# Side-chain swaps in a nanobody against a bacterial radical SAM protein

A surface that mixes aromatic and aliphatic side chains with polar groups poses a chemical problem: a binder must cover the nonpolar parts while compensating any polar atoms it shields from water. The site considered here, on a bacterial radical SAM core domain-containing protein, is such a surface, built mostly from helices and loops. All structures and binding outcomes below are computed, and none comes from an assay.

Target sequence: MNTKPIKGTREWAVAEINCSLGCPNDCRYCYARAAALRSGKIAGPGEWKECVVLAQDPALAARRYGGQIMFPSVHDIVEENIDASVKLLKSLLGAGNRVLIVSKPRLACIKSLCAELVEFRDNIQFRFTITARDDAILRFWEPGAPSYRERVASLEYAFAHGFTTSVSVEPMLDFPDVVAMVYQLLPYVSATVWLGKMNKIDERIRTDSARTEEEIARIKKGQADKNICALYHQLKELAQIRWKESIKSVVGLPLVQEPGLDI

Starting nanobody: QVQLQESGGGLVQPGGSLRLSCAASGSISKFNNLGWYRQAPGKQRELVAAITNNGYTNYADSVKGRFTISRDNAKNTVYLQMNSLKPEDTAVYYCTAISSKEAAAYWGQGTQVTVSS

Predicted starting complex, target first:
């Protein structure tokens, strides 16, 4: 009997579907970039910014899964892949799947998704990654990703158009500001706000400058166990809050044993 | 600061209706989100309905089509009209108000709703 706890994307989904290799957002903490470097799919980190749309197997794109599926998990939805994303999502949703759509949201892409997928609205949940309000922090860690204002505009747009909305604050890039940001976003969240630590910092982050060293130290200090416990006590009474495994394990919450429960 | 007081709970037969009210001690126009949560014995608190300052509403799937949230800024009151009540709706219902500016949530003391078969 395997009792290994569920973590990462499997906390949210029974399967992950993707349509491209690489991501123009080029986040410094990206696990997919780190994995691509280790496996040799890219020769260096500079190649990751090139978003390459991949051919999709039509049978897999039309498959019915036994639970919520996540699209995408190793890239974001960007201008370079929006047409492929819409096509794949129509196929998955047309097969009767419930789809969790995850991205650092670009407003033009979200508008296109909302317009093209309106007939499937009841089977869609958006989960937008919003990691800080300070654009200087965002530009350092997520240099190609949208500003805070654009991400909030995307969240409000999806919410106003009747889609189920949620937020992922993973990683928490500006720990002292997390609670204030959560309260600013909550009016436009119809489902959940997920909070999670930056994981595997020493493994994933290339220490390429004094600025990066300072940022790593700031992140580690902010997400120290004492501060995580304080964060938990500040927000635990809000029913919309969800805690990634990295926080559950610090505060002693039960870890999930089955994939895709979204709890 | 702001205090929220629920009223209108009680015992009702399945299929019946109740209207919950939540009176605020101050202006509700400053809140970005007003809502109703509920908690049944042995269960976690869940969102039932919410309304933004722009008038957008959000409902739990289990209550869509049966419950309606509304607000009256002049009376500083938020309402939850509950129709076609089921035993599964039995819970303590809490009014909430969220201020993004203050980064705070305000909670009422709760009102019991019991739907007895």
């Amino acid at each position: 009997m395997n009792t290994k706890p569920i973590k990462g994307t499997r906390e949210w989904a029974v399967a992950e579907i993707n349509c491209s290799l690489g991501c123009p957002n080029d986040c410094r903490y990206c696990y997919a970039r780190a994995a691509a470097l280790r496996s040799g799919k890219i020769a260096g980190p500079g190649e990751w910014k090139e978003c390459v749309v991949l051919a999709q197997d039509p049978a897999l794109a039309a498959r019915r899964y036994g639970g919520q599926i996540m699209f995408p998990s190793v890239h974001d939805i960007v201008e370079e892949n929006i047409d492929a994303s819409v096509k794949l999502l129509k196929s998955l949703l047309g097969a009767g799947n419930r789809v969790l759509i995850v991205s650092k949201p670009r407003l033009a892409c979200i508008k296109s998704l909302c317009a093209e997928l309106v007939e499937f609205r009841d089977n869609i949940q958006f989960r937008f990654t919003i990691t800080a309000r300070d654009d200087a922090i965002l530009r350092f860690w997520e240099p190609g990703a949208p500003s805070y204002r654009e991400r909030v505009a995307s969240l409000e747009y999806a919410f106003a158009h009747g889609f189920t909305t949620s937020v992922s604050v993973e990683p928490m890039l500006d720990f002292p500001d997390v609670v204030a940001m959560v309260y600013q976003l909550l009016p436009y969240v119809s489902a959940t706000v997920w909070l999670g630590k930056m994981n595997k910092i020493d493994e994933r982050i290339r220490t390429d400058s004094a600025r990066t060293e300072e940022e790593i130290a700031r992140i580690k200090k902010g997400q120290a166990d004492k501060n995580i416990c304080a964060l938990y006590h500040q927000l635990k009474e809000l029913a919309q809050i969800r805690w990634k495994e990295s926080i559950k394990s610090v505060v002693g919450l039960p870890l999930v044993q089955e994939p895709g429960l979204d709890i | 600061q702001v205090q929220l007081q629920e009223s209108g709970g009680g015992l009702v037969q399945p299929g019946g209706s109740l209207r919950l009210s939540c009176a605020a001690s101050g202006s509700i126009s400053k809140f970005n989100n007003l809502g109703w949560y509920r908690q049944a014995p042995g269960k976690q608190r869940e969102l039932v309905a919410a309304i933004t300052n722009n008038g957008y509403t959000n409902y739990a799937d289990s209550v869509k089509g049966r419950f309606t949230i509304s607000r009256d800024n002049a009376k500083n009151t938020v309402y939850l009209q509950m129709n076609s009540l089921k035993p599964e709706d039995t819970a303590v219902y809490y009014c909430t108000a969220i201020s993004s500016k203050e980064a705070a949530a305000y909670w009422g003391q709760g009102t019991q709703v019991t739907v007895s078969s």

Numbering is sequential along each chain and follows no antibody scheme. Residues named here with numbers above 117 all belong to the target, and the rest to the binder. Each round makes one swap in the best design so far.

## CDR3 and the helix bearing target Tyr183

Round 1 puts lysine in place of Ala104, a CDR3 residue that only grazes target Tyr183. The prediction places this variant above the starting design, and Lys104 is carried forward. The lysine also just grazes Tyr183, so the contacts do not explain the gain.

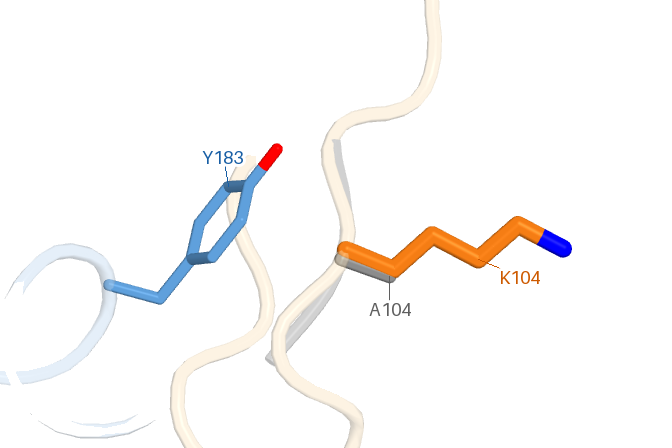
Lysine (orange, the new side chain) in place of Ala104 (gray, the old), beside target Tyr183 (blue). Each close-up shows one of several predicted models, with close polar atoms joined by dashes; only those that persist from model to model count as bonds in the text.

Round 2 puts tyrosine in place of Ile98, which rests against target Tyr183 and Leu186. The modelled complex seems far more loosely bound, and isoleucine stays. No reliable pose emerges, possibly because the ring is too large for the space.

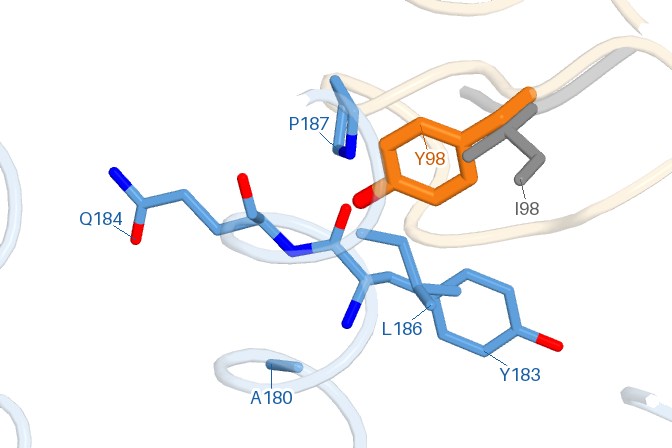
Tyrosine in place of Ile98, laid onto the earlier pose, with target Tyr183, Leu186 and Pro187.

Round 3 puts glycine in place of Ser100, which hydrogen-bonds to the backbone of target Tyr183. Predicted affinity declines, and serine stays. Glycine only brushes Ala180, Tyr183 and Gln184, while binder Thr52 loses contact with Phe159 and binder Ala103 with Tyr183. A side chain here probably helps to seat the loop.

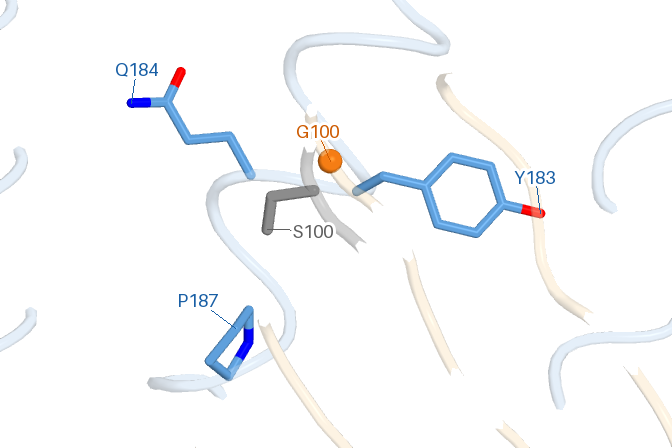
Glycine in place of Ser100, with target Tyr183, Gln184 and Pro187.

## The target loop around Pro187 and its flanks

Round 4 puts arginine in place of Asn33, a CDR1 residue lying against target Pro187. The swap is predicted to be strongly beneficial, and Arg33 is carried forward. Arginine keeps that contact and hydrogen-bonds to Gln240 and the backbone of Leu186 and Val189. Binder Thr52 gains contact with Tyr188, while Ala103 leaves Ala180. The long side chain plausibly brings its hydrogen-bond donors to carbonyls that asparagine cannot reach.

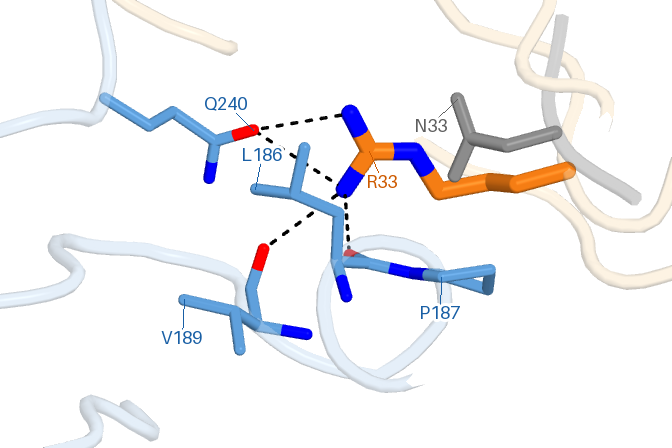
Arginine in place of Asn33, with target Leu186, Pro187, Val189 and Gln240.

Round 5 puts valine in place of Asn58 in CDR2, which touches target Phe159 and Ser190 and hydrogen-bonds to the backbone of Phe159 and Phe163. The calculation ranks it below the best design so far, and asparagine stays. Valine preserves the packing but cannot form those bonds, the likely cost. Binder Arg33 also trades its Gln240 bond for one to the Pro187 backbone.

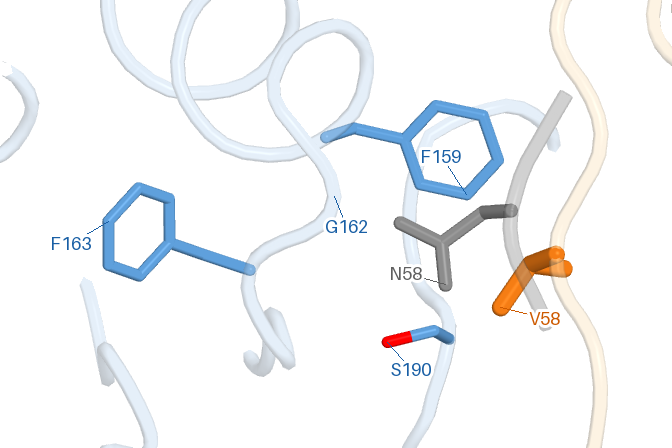
Valine in place of Asn58, with target Phe159, Phe163 and Ser190.

Round 6 puts isoleucine in place of Arg33, which touches target Pro187 and bonds to Leu186, Val189 and Gln240. The modelled complex seems much more loosely bound, and arginine stays. Isoleucine lies against Leu186 and Pro187 without hydrogen bonds, and binder Thr52 loses Tyr188. Nonpolar bulk may cover backbone groups while offering them no partner.

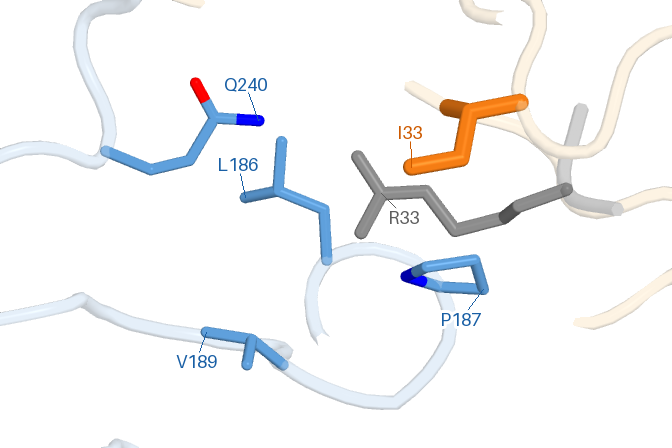
Isoleucine in place of Arg33, with target Leu186, Pro187, Val189 and Gln240.

Round 7 puts serine in place of Ile98, now resting on target Leu186 and Pro187. Predicted affinity falls steeply, and the swap is dropped. The variant cannot be placed with confidence; a small polar group presumably covers this nonpolar patch poorly.

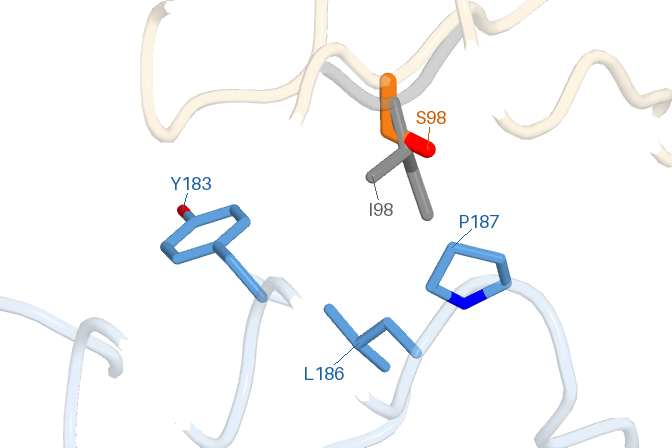
Serine in place of Ile98, laid onto the earlier pose, with target Tyr183, Leu186 and Pro187.

Round 8 puts lysine in place of Arg33, the partner of target Leu186, Pro187, Val189 and Gln240. The swap is predicted to be strongly detrimental, and arginine stays. Lysine retains the backbone bonds and the Pro187 contact but misses Gln240, and binder Thr52 again loses Tyr188. Positive charge and backbone bonding are apparently insufficient, and the flat shape of arginine's guanidinium group may matter.

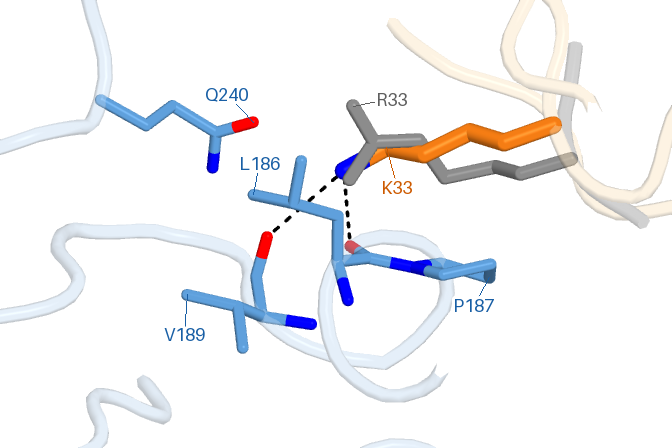
Lysine in place of Arg33, with target Leu186, Pro187, Val189 and Gln240.

Round 9 puts isoleucine in place of Asn58, which bonds to the backbone of target Phe159 and Phe163. The prediction falls below the best design so far, and asparagine stays. Like valine, isoleucine meets Phe159 and Ser190 without hydrogen bonds. A new contact between binder Arg45 and Ala239 seems not to make up for the missing amide.

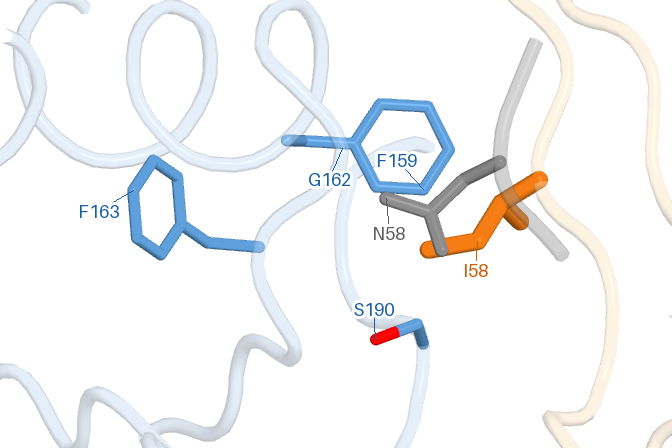
Isoleucine in place of Asn58, with target Phe159, Phe163 and Ser190.

Round 10 puts threonine in place of Ser100, which bonds to the backbone of target Tyr183. The modelled complex seems about as tightly bound, and serine is retained. Threonine gives up the bond and leans on Gln184 and Pro187, suggesting that packing, which glycine scarcely offers, can substitute.

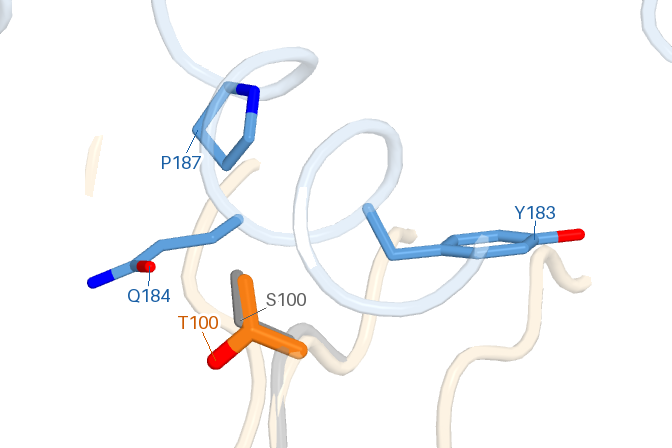
Threonine in place of Ser100, with target Tyr183, Gln184 and Pro187.

Round 11 puts glycine in place of Thr52, a CDR2 residue set against target Phe159 and Tyr188. Computed affinity drops sharply, and threonine stays. No dependable pose results. Glycine may both remove packing against the rings and loosen CDR2.

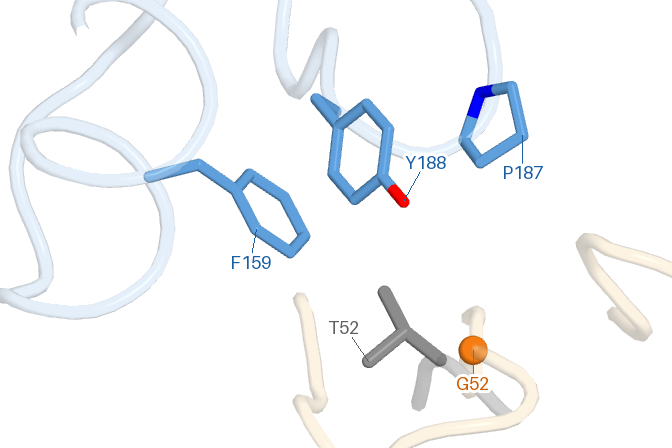
Glycine in place of Thr52, with target Phe159, Pro187 and Tyr188.

Round 12 puts proline in place of Ile98, which covers target Leu186 and Pro187. The swap is predicted to be highly detrimental, and isoleucine stays. The binding geometry is uncertain. Although nonpolar, proline lacks a backbone amide hydrogen and may distort the base of CDR3.

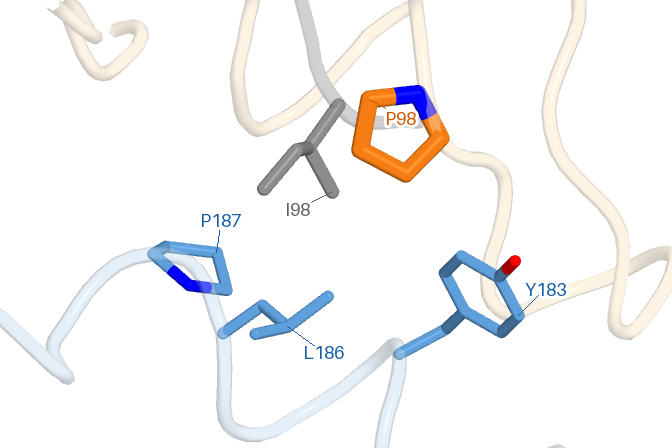
Proline in place of Ile98, with target Tyr183, Leu186 and Pro187.

Round 13 puts serine in place of Arg33, which engages target Leu186, Pro187, Val189 and Gln240. The calculation places it roughly level with the best design so far, which keeps arginine. Serine holds only the Pro187 contact, but binder Thr52, Ser100 and Ala103 gain contacts with Pro187, Gln184 and Ala180, respectively. A small polar residue may let the surrounding loops settle closer, offsetting the lost bonds.

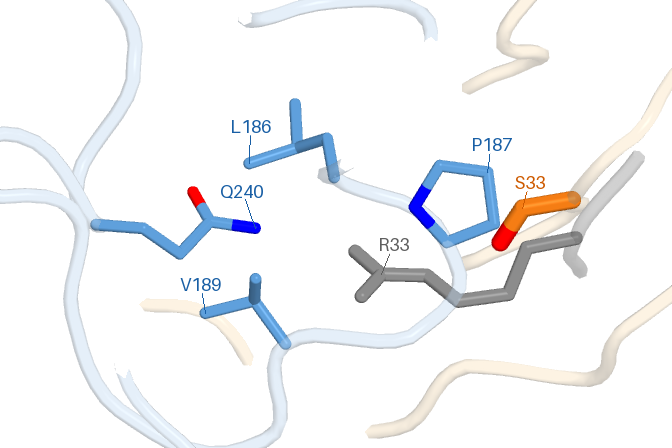
Serine in place of Arg33, with target Leu186, Pro187, Val189 and Gln240.

## The edge at target Gln240 and the central patch

Round 14 puts glutamate in place of Ala105, a CDR3 residue in faint contact with target Tyr183 and Leu238. The modelled complex seems more tightly bound, and Glu105 is carried forward. Glutamate lies along Leu238 and hydrogen-bonds to Gln240. Binder Arg33 shifts its bond from Gln240 to the Pro187 backbone, and Tyr37 loses Ala239. The gain probably reflects a longer side chain that supplies both packing and an acceptor for the glutamine amide.

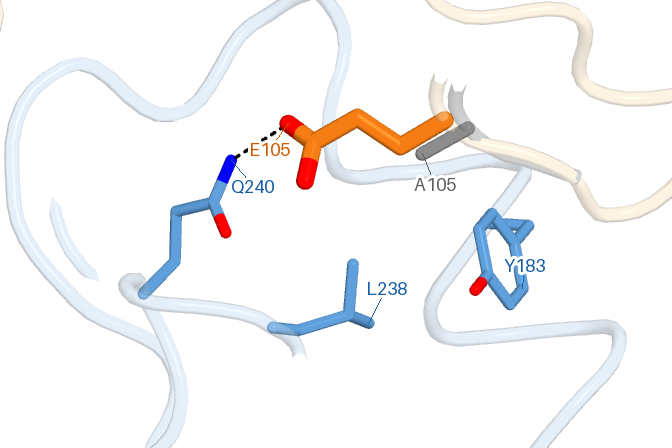
Glutamate in place of Ala105, with target Tyr183, Leu238 and Gln240.

Round 15 puts alanine in place of Thr52, which contacts target Phe159 and Tyr188. Predicted affinity declines, and threonine stays. Alanine reaches only Tyr188; binder Asn54 gains a hydrogen bond to that tyrosine, while Ile98 loses Pro187. Together with the glycine result, this suggests that the position needs enough bulk to meet both rings.

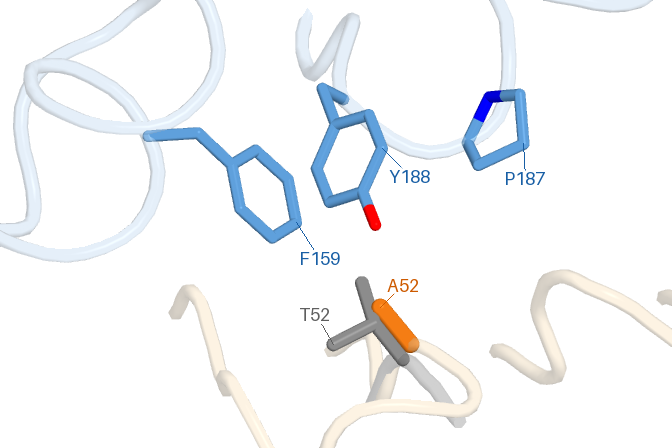
Alanine in place of Thr52, with target Phe159, Pro187 and Tyr188.

Round 16 puts glycine in place of Arg33, now bonded to the backbone of target Leu186, Pro187 and Val189. The swap is predicted to be severely detrimental, and arginine stays. No trustworthy pose is found. Unlike serine, glycine leaves no side chain against Pro187, and it may make CDR1 too flexible.

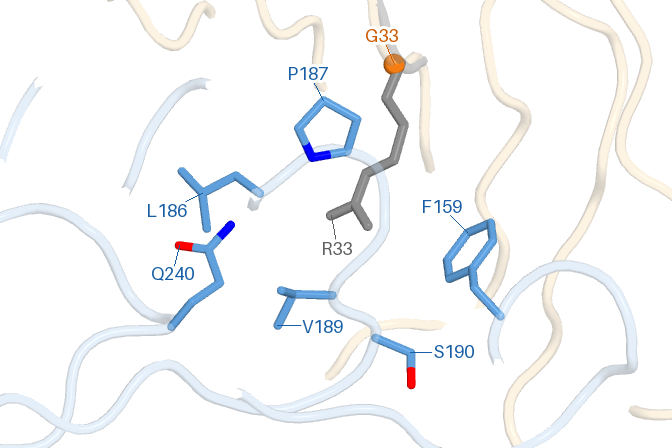
Glycine in place of Arg33, laid onto the earlier pose, with target Leu186, Pro187, Val189 and Gln240.

Round 17 puts leucine in place of Ile98, which sits on target Leu186 and Pro187. The prediction is about level with the best design so far, and isoleucine is retained. Leucine keeps both contacts and adds Tyr183, suggesting that aliphatic character and size matter more than the position of the branch.

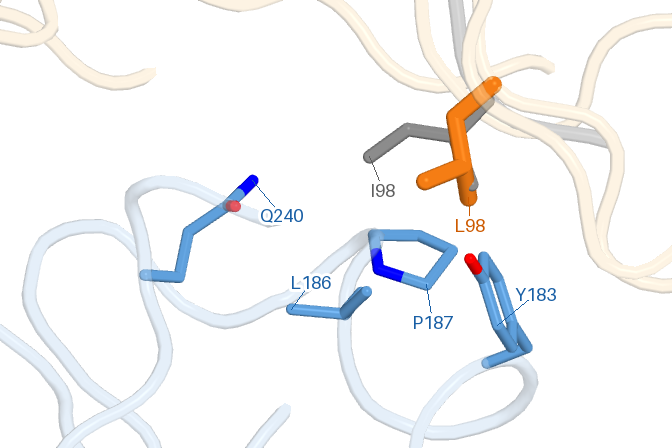
Leucine in place of Ile98, with target Tyr183, Leu186 and Pro187.

## The whole interface

The best design overall carries Arg33, Lys104 and Glu105. It is predicted to bind far better than the start, and its interface is modelled with confidence.

Final nanobody: QVQLQESGGGLVQPGGSLRLSCAASGSISKFNRLGWYRQAPGKQRELVAAITNNGYTNYADSVKGRFTISRDNAKNTVYLQMNSLKPEDTAVYYCTAISSKEAKEYWGQGTQVTVSS

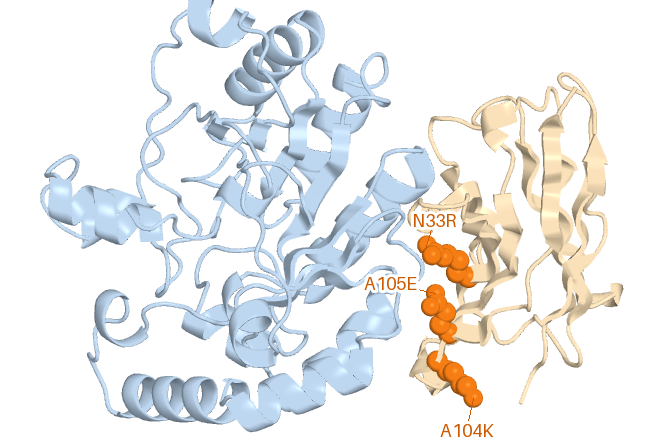
The final complex, with the target pale blue, the binder pale orange and the side chains that differ from the start as orange spheres.

The predictions favor a binder that pairs hydrogen bonds to the target's backbone with closely fitted packing. At binder position 33 they favor arginine, which reaches the backbone of target Leu186, Pro187 and Val189, although serine does about as well when tested before Glu105 is added. They also favor asparagine at 58 for the backbone of Phe159 and Phe163, threonine at 52 against Phe159 and Tyr188, and isoleucine or leucine at 98 over Leu186 and Pro187. Glutamate at 105 suits Leu238 and Gln240, serine or threonine serves at 100, and lysine at 104 helps for no evident structural reason.

The same predictions argue against glycine at 33, 52 or 100, alanine at 52, branched nonpolar residues at 58, and tyrosine, serine or proline at 98. At 33, asparagine, isoleucine and even the similarly charged lysine are all expected to bind far less well than arginine.